Variants of a nanobody against hisH

We begin with a nanobody of 121 residues that lies across several strands and an adjoining loop of its target, the imidazole glycerol phosphate synthase subunit hisH from Cyanidium caldarium. All structures and binding effects here are computed rather than measured, and may be mistaken.

The target sequence: MKNIGIINCGMGNLHSVSNAISNIGFNPVIINASKDLVSFACSALVLPGVGSFDLAIDRLEKKNLIEPVKLWIQEDRPFVGICLGLQLLFEGSDEGSKPGLKIFNGYVSQFKHSLVKKVPHMGWNKLYFNRFNTIDNLVPHYFHYDLQPWAYFVHSYYIEPKDCYTFNTTSLTFYGKQKIVSSISYNNILATQFHPEKSGLFGLFILKRFLSSY

The starting nanobody: EVQLVESGGGLVQAGGSLRLFCAASGFTFSSAFMAWLRQAPGKRREWVATIKTGGDTEYADSVKDRFTISRDNAKNTVSLQMNSLKPEDTAIYFCATEVWFTGSEFYTDYWGQGTQVTVSS

The two are predicted to dock like this:
Amino acid sequence: MKNIGIINCGMGNLHSVSNAISNIGFNPVIINASKDLVSFACSALVLPGVGSFDLAIDRLEKKNLIEPVKLWIQEDRPFVGICLGLQLLFEGSDEGSKPGLKIFNGYVSQFKHSLVKKVPHMGWNKLYFNRFNTIDNLVPHYFHYDLQPWAYFVHSYYIEPKDCYTFNTTSLTFYGKQKIVSSISYNNILATQFHPEKSGLFGLFILKRFLSSY
Amino acid sequence: EVQLVESGGGLVQAGGSLRLFCAASGFTFSSAFMAWLRQAPGKRREWVATIKTGGDTEYADSVKDRFTISRDNAKNTVSLQMNSLKPEDTAIYFCATEVWFTGSEFYTDYWGQGTQVTVSS
Repeated sequence: MKNIGIINCGMGNLHSVSNAISNIGFNPVIINASKDLVSFACSALVLPGVGSFDLAIDRLEKKNLIEPVKLWIQEDRPFVGICLGLQLLFEGSDEGSKPGLKIFNGYVSQFKHSLVKKVPHMGWNKLYFNRFNTIDNLVPHYFHYDLQPWAYFVHSYYIEPKDCYTFNTTSLTFYGKQKIVSSISYNNILATQFHPEKSGLFGLFILKRFLSSY
Repeated sequence: EVQLVESGGGLVQAGGSLRLFCAASGFTFSSAFMAWLRQAPGKRREWVATIKTGGDTEYADSVKDRFTISRDNAKNTVSLQMNSLKPEDTAIYFCATEVWFTGSEFYTDYWGQGTQVTVSS
């Protein structure tokens, strides 16, 4: 059974992510320091998170996890970002003043009330997939073309990439009049704005397909 | 800026054939999926066919075995060979890229001005 490291940035409910990882047949282990990555011999790393961009960066710094996470990604090791964990991969956020991990070019922006009814974007919403993208193998035949895939969202900010050629946008979602990049992939990175751990069988399937490839 | 320019439309009798062309520019064509959409008078736009970067194709049920999508990466063109045309194929045909699906619904920001195909009975 493979160990999947779940980074504890001190924010959010790690139990939901741990339960999802267990349910799909992997062993979740909590990462509190860089030594945990080595001692648990993790085969993949998950960066979950909710809440403040700056607070998450501060807590990763205090745990000395910034550079180990960057190195993990630089070495092209399997990585999953969830909600805030997607946003932290970018340069920074309108929510705060601290730099992100700067894996990708672009910023995280606040929803404009002229475009959306309510902030946060909270609840179930549908995903649009490019049927012919490589992420198609994460959506089984019986889900992707005859059934609308739905996922659970809870966020007040969304990513605005500056360089669309650096990574693949794997899904889009519309909230009011705002188009949202709801998931991305690049090499061995999968990152979602939605919470796959709270998105029912679809969310568990996405995680299982990705993590089983390693 | 993405530009997609369709051509080859016209009037044809039922049972006839037409070949549509799309000239593409402003993006890395060889790395993009390309598609044809169409819109009949008074109807919503529908997806017709898609061709992947590697040449794999997919078709709407209404056009399977009658239409063939192809691409020429050297010329940055996509074509649609339409055979055994029926009056219900009458529509404006659009070349498109970056088409996104949720069930049977689709979305794209990138489609051309279109070319009219009229099939008379």

Numbering runs sequentially along each chain, with no antibody scheme. The nanobody's third binding loop, CDR3, supplies most of the interface. Its Trp100 and Tyr107 rest against a target patch around Tyr128, and its Phe101 makes a backbone hydrogen bond with target Phe129. Its Glu105 and Asp109 form salt bridges with target Lys126 and Lys179, respectively. CDR1 and CDR2 gather around target Arg131 and Phe132. This design is our first template, meaning the best design so far, on which each trial builds.

If we introduce Phe33→Tyr in CDR1, the predicted verdict for binding is essentially no change. Phenylalanine lies against target Asn130 and Phe132, whereas tyrosine hydrogen-bonds to target Arg131. CDR2 meanwhile gains contacts with target Asn133 but loses its salt bridge and some packing on Phe132. The gains and losses may cancel, and we keep Phe33.

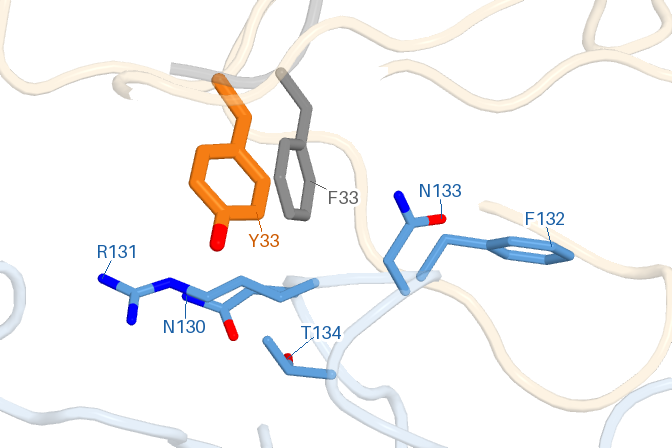
Phe33→Tyr beside target Asn130 to Thr134, with the old side chain gray, the new one orange and target residues blue. Each close-up shows one of several predicted models, with close polar atoms joined by dashes; the text follows the consensus of the predictions, so the two can differ.

According to the prediction, the Lys52→Tyr variant binds worse than the template. This CDR2 lysine leans on target Phe132, and with tyrosine the nanobody cannot be placed reliably. A rigid ring may fit less easily than a flexible chain, though we have no trustworthy contacts to confirm that. The template stands.

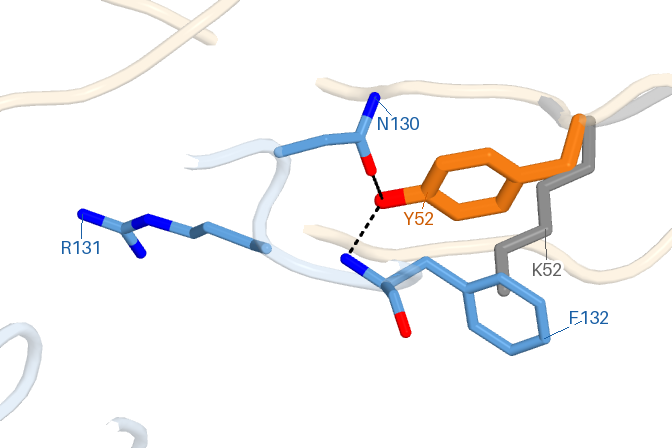
Lys52→Tyr near target Asn130, Arg131 and Phe132, with the old binder laid onto the new pose.

Incorporating Lys52→Arg is expected to leave affinity about the same. Arginine, also long and positive, preserves the contact with target Phe132 and adds a hydrogen bond to its backbone. Other contacts appear, but the binder's Phe33 loses touch with that ring, perhaps offsetting them. The mutation is set aside.

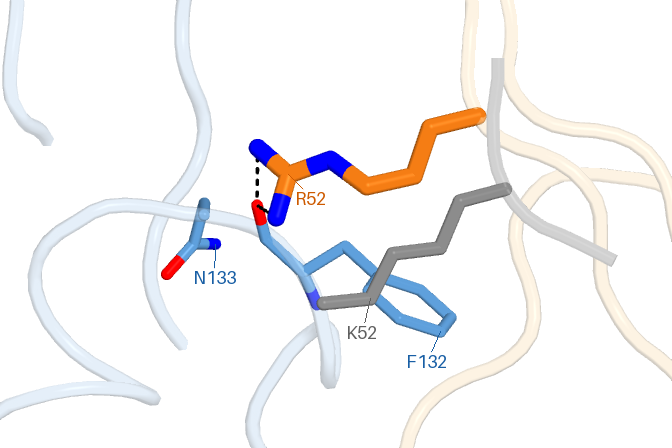
Lys52→Arg with target Phe132 and Asn133.

With Lys52→Asn, the computed verdict is improvement. The shorter, neutral side chain gives up the packing on target Phe132 and only grazes target Asn133, so the contacts do not explain the gain. Removing a positive charge near target Arg131 without adding tyrosine's bulk might help. Asn52 enters the template.

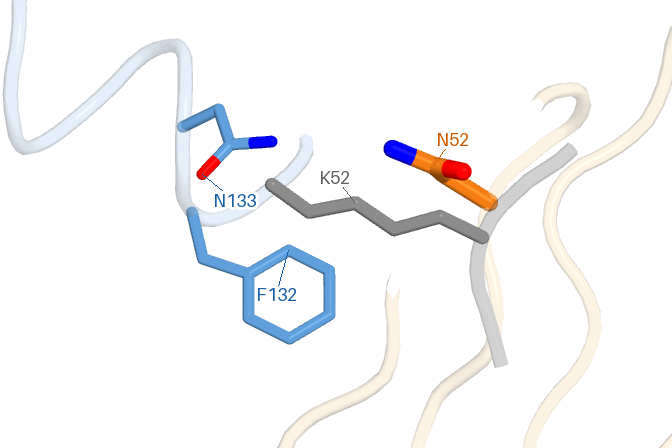
Lys52→Asn with target Phe132 and Asn133.

The variant combining Glu58→Met in CDR2 with Val99→Asn in CDR3 is predicted to bind far worse than the template. Glu58 pairs with target Arg131 and touches Phe132, while the binder's Val99 just brushes target Phe129 and Asn130. The variant has no dependable placement. Methionine cannot make the salt bridge, which is a plausible cause, but either mutation could be responsible. We keep neither.

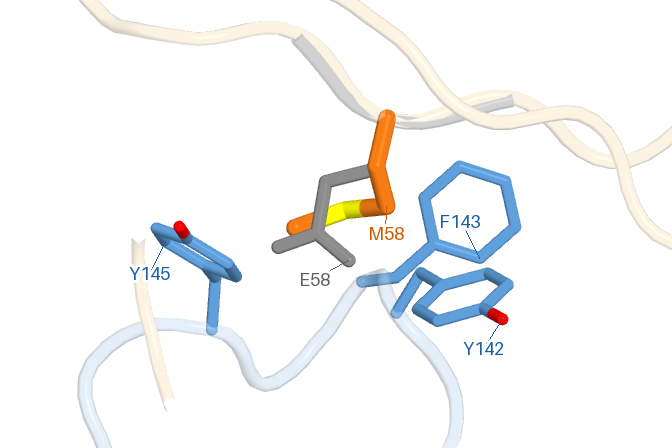
Glu58→Met near target Tyr142, Phe143 and Tyr145, with the old binder overlaid on the new pose.

Incorporating Phe101→Ile and Tyr107→Phe, both in CDR3, sharply reduces predicted affinity. In the template, Phe101 bonds to the backbone of target Phe129 and lies against Arg131, while the binder's Tyr107 meets target Tyr128, Phe174 and Lys179. Afterwards the binding geometry is uncertain. Branched isoleucine might disturb the backbone pairing, or the lost hydroxyl might matter. Both original residues stay.

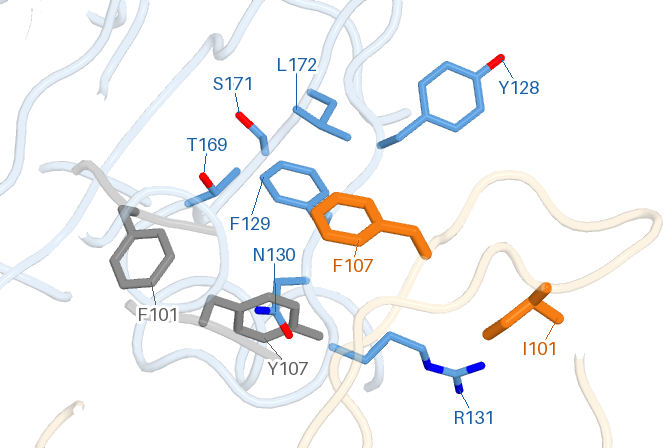
Phe101→Ile and Tyr107→Phe near target Tyr128 to Arg131 and Leu172, with the old binder laid onto the new pose.

If Asp109→Val is introduced in CDR3, the predicted verdict is severe impairment. Valine has no charge to offer target Lys179, and no convincing arrangement of the complex emerges. Because this mutation comes alone, it suggests that the aspartate's salt bridge is an anchor. We retain Asp109.

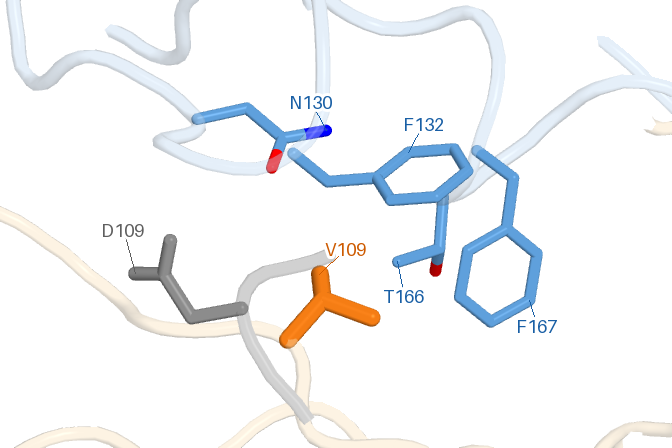
Asp109→Val near target Asn130, Phe132, Thr166 and Phe167, with the old binder overlaid on the new pose.

According to the prediction, the variant with Ala32→His and Glu58→Asp binds better than the template. In CDR1, alanine has no steady partner, and histidine only skims target Tyr165. Aspartate keeps glutamate's salt bridge to target Arg131 and its packing on Phe132, and the backbone of binder Val99 gains a hydrogen bond to target Asn130. A shorter acid may hold this loop more snugly, although we cannot divide the credit. Both mutations join the template.

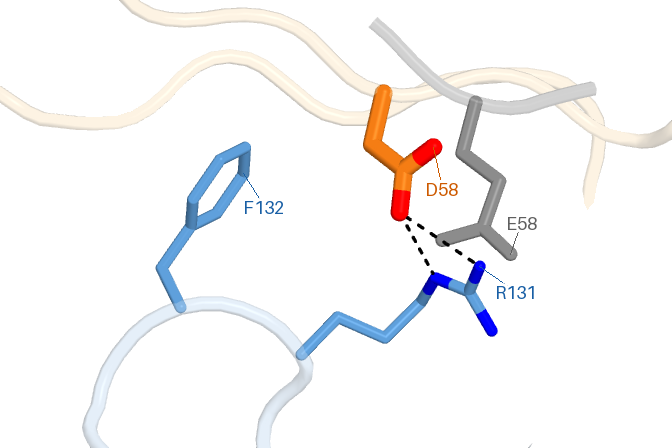
Glu58→Asp with target Arg131 and Phe132.

Incorporating Asp56→Gly in CDR2 and Tyr107→Val in CDR3 is expected to reduce affinity. Glycine loses most of the aspartate's contact with target Phe132. Valine still meets target Tyr128 and Phe174 but no longer reaches Lys179. Hydrogen bonds shift too, and the one from binder Val99 disappears. Both smaller residues probably cover the surface less well, and neither is adopted.

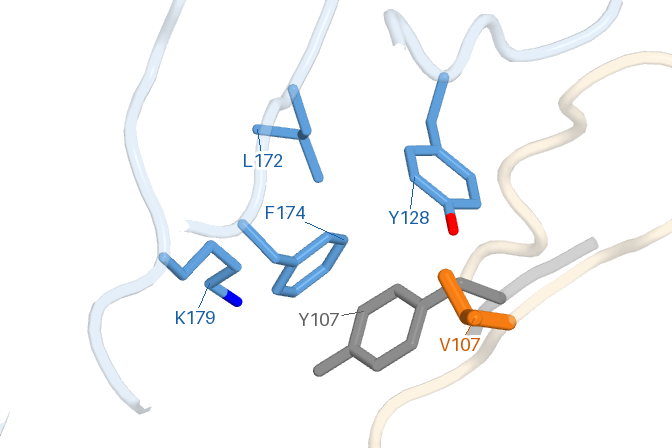
Tyr107→Val with target Tyr128, Leu172, Phe174 and Lys179.

If we introduce Trp100→Phe in CDR3, the computed verdict is little change. The smaller ring touches the same target residues: Tyr128, Phe129, Asn130, Thr169, Ser171 and Leu172. Elsewhere, CDR1 gains hydrogen bonds to target Asp163, while some packing on target Asn130 and Phe132 is lost. Either aromatic ring seems adequate, and Trp100 remains.

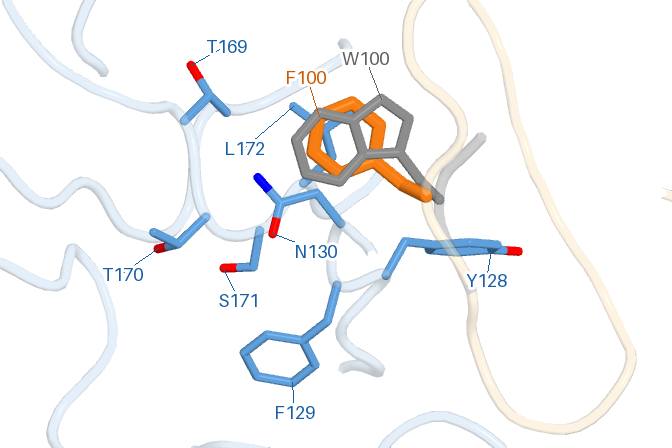
Trp100→Phe with target Tyr128 to Asn130 and Thr169 to Leu172.

The variant carrying Thr50→Met and Asp56→Glu, both in CDR2, is predicted to bind better than the template. Both positions touch target Phe132 before and after, and methionine also reaches target Arg131. Longer, flexible side chains may wrap this loop more fully, outweighing a lost hydrogen bond between binder Glu105 and target Gln148. Their separate effects are unknown, and we carry both forward.

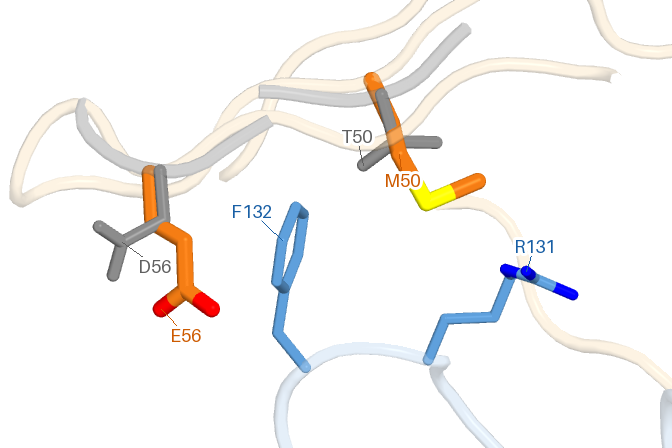
Thr50→Met and Asp56→Glu with target Arg131 and Phe132.

Incorporating Asp58→Phe and Asp109→Glu greatly reduces modelled affinity. Phenylalanine still touches target Phe132 but forfeits the salt bridge to Arg131, which also loses contact with binder Trp47 and Met50. Glutamate preserves the bridge to target Lys179. That points toward position 58, though the longer acid at 109 may carry its own cost. The template is unchanged.

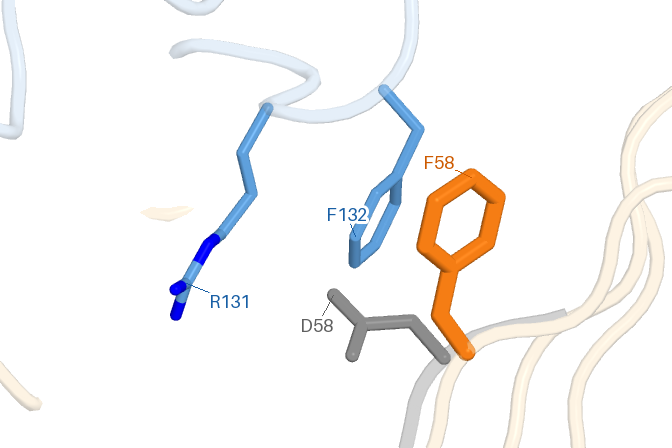
Asp58→Phe with target Arg131 and Phe132.

With Ile51→Phe in CDR2 and Asp109→Gln in CDR3, the predicted verdict is a large impairment. Position 51 hardly contacts target Phe132 in either form. Glutamine turns the salt bridge with target Lys179 into a hydrogen bond, and new hydrogen bonds elsewhere do not rescue the design. The missing charge is a likely cause, but the added ring could also strain CDR2. We take neither.

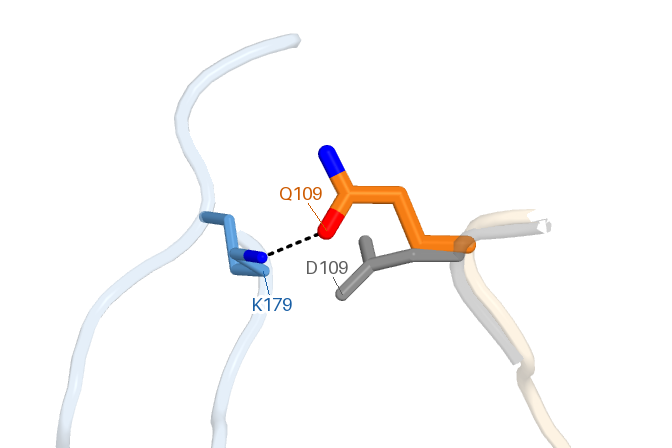
Asp109→Gln with target Lys179.

According to the prediction, the Asp109→Tyr variant binds far worse than the template. A bulky, neutral ring replaces the partner of target Lys179, and the nanobody's position becomes uncertain. As with valine, we infer that this site prefers a negative charge, and Asp109 stays.

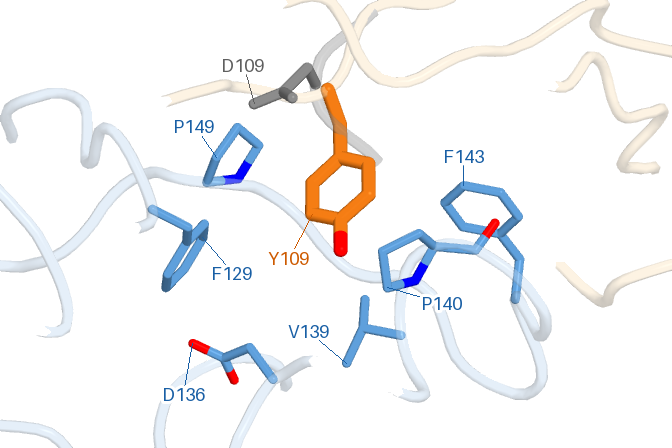
Asp109→Tyr near target Phe129, Asp136, Val139 and Phe143, with the old binder laid onto the new pose.

The best design of the series therefore carries Ala32→His, Thr50→Met, Lys52→Asn, Asp56→Glu and Glu58→Asp. It is predicted to bind far better than the starting design, with moderate confidence in the modelled interface.

Its sequence: EVQLVESGGGLVQAGGSLRLFCAASGFTFSSHFMAWLRQAPGKRREWVAMINTGGETDYADSVKDRFTISRDNAKNTVSLQMNSLKPEDTAIYFCATEVWFTGSEFYTDYWGQGTQVTVSS

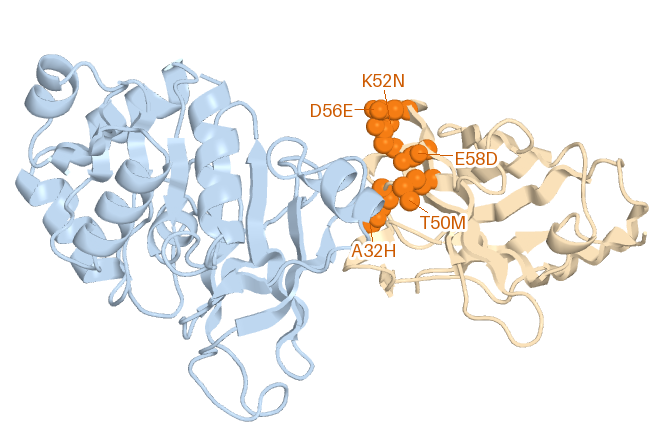
The final complex, with the target pale blue, the binder pale orange and side chains that differ from the start as orange spheres.

So what does this target want from a binder? Along its strands, the predictions favor an aromatic CDR3: tryptophan or phenylalanine at 100 and tyrosine at 107 around target Tyr128, with binder Phe101 pairing backbone to backbone with target Phe129. They favor acids opposite the target's positive charges, most clearly Asp109 facing Lys179, and also an acid at 58 facing Arg131. Binder Glu105 pairs with target Lys126, though no trial tests it.

Around target Arg131 and Phe132, the predictions favor a small, neutral asparagine at binder position 52, and methionine at 50 together with glutamate at 56. Aspartate at 58 is favored in combination with histidine at 32. They argue against tyrosine at 52 and uncharged residues at 109. On the less certain evidence of paired mutations, they also discourage hydrophobic residues at 58, isoleucine at 101, and trimming the side chains at 56 and 107.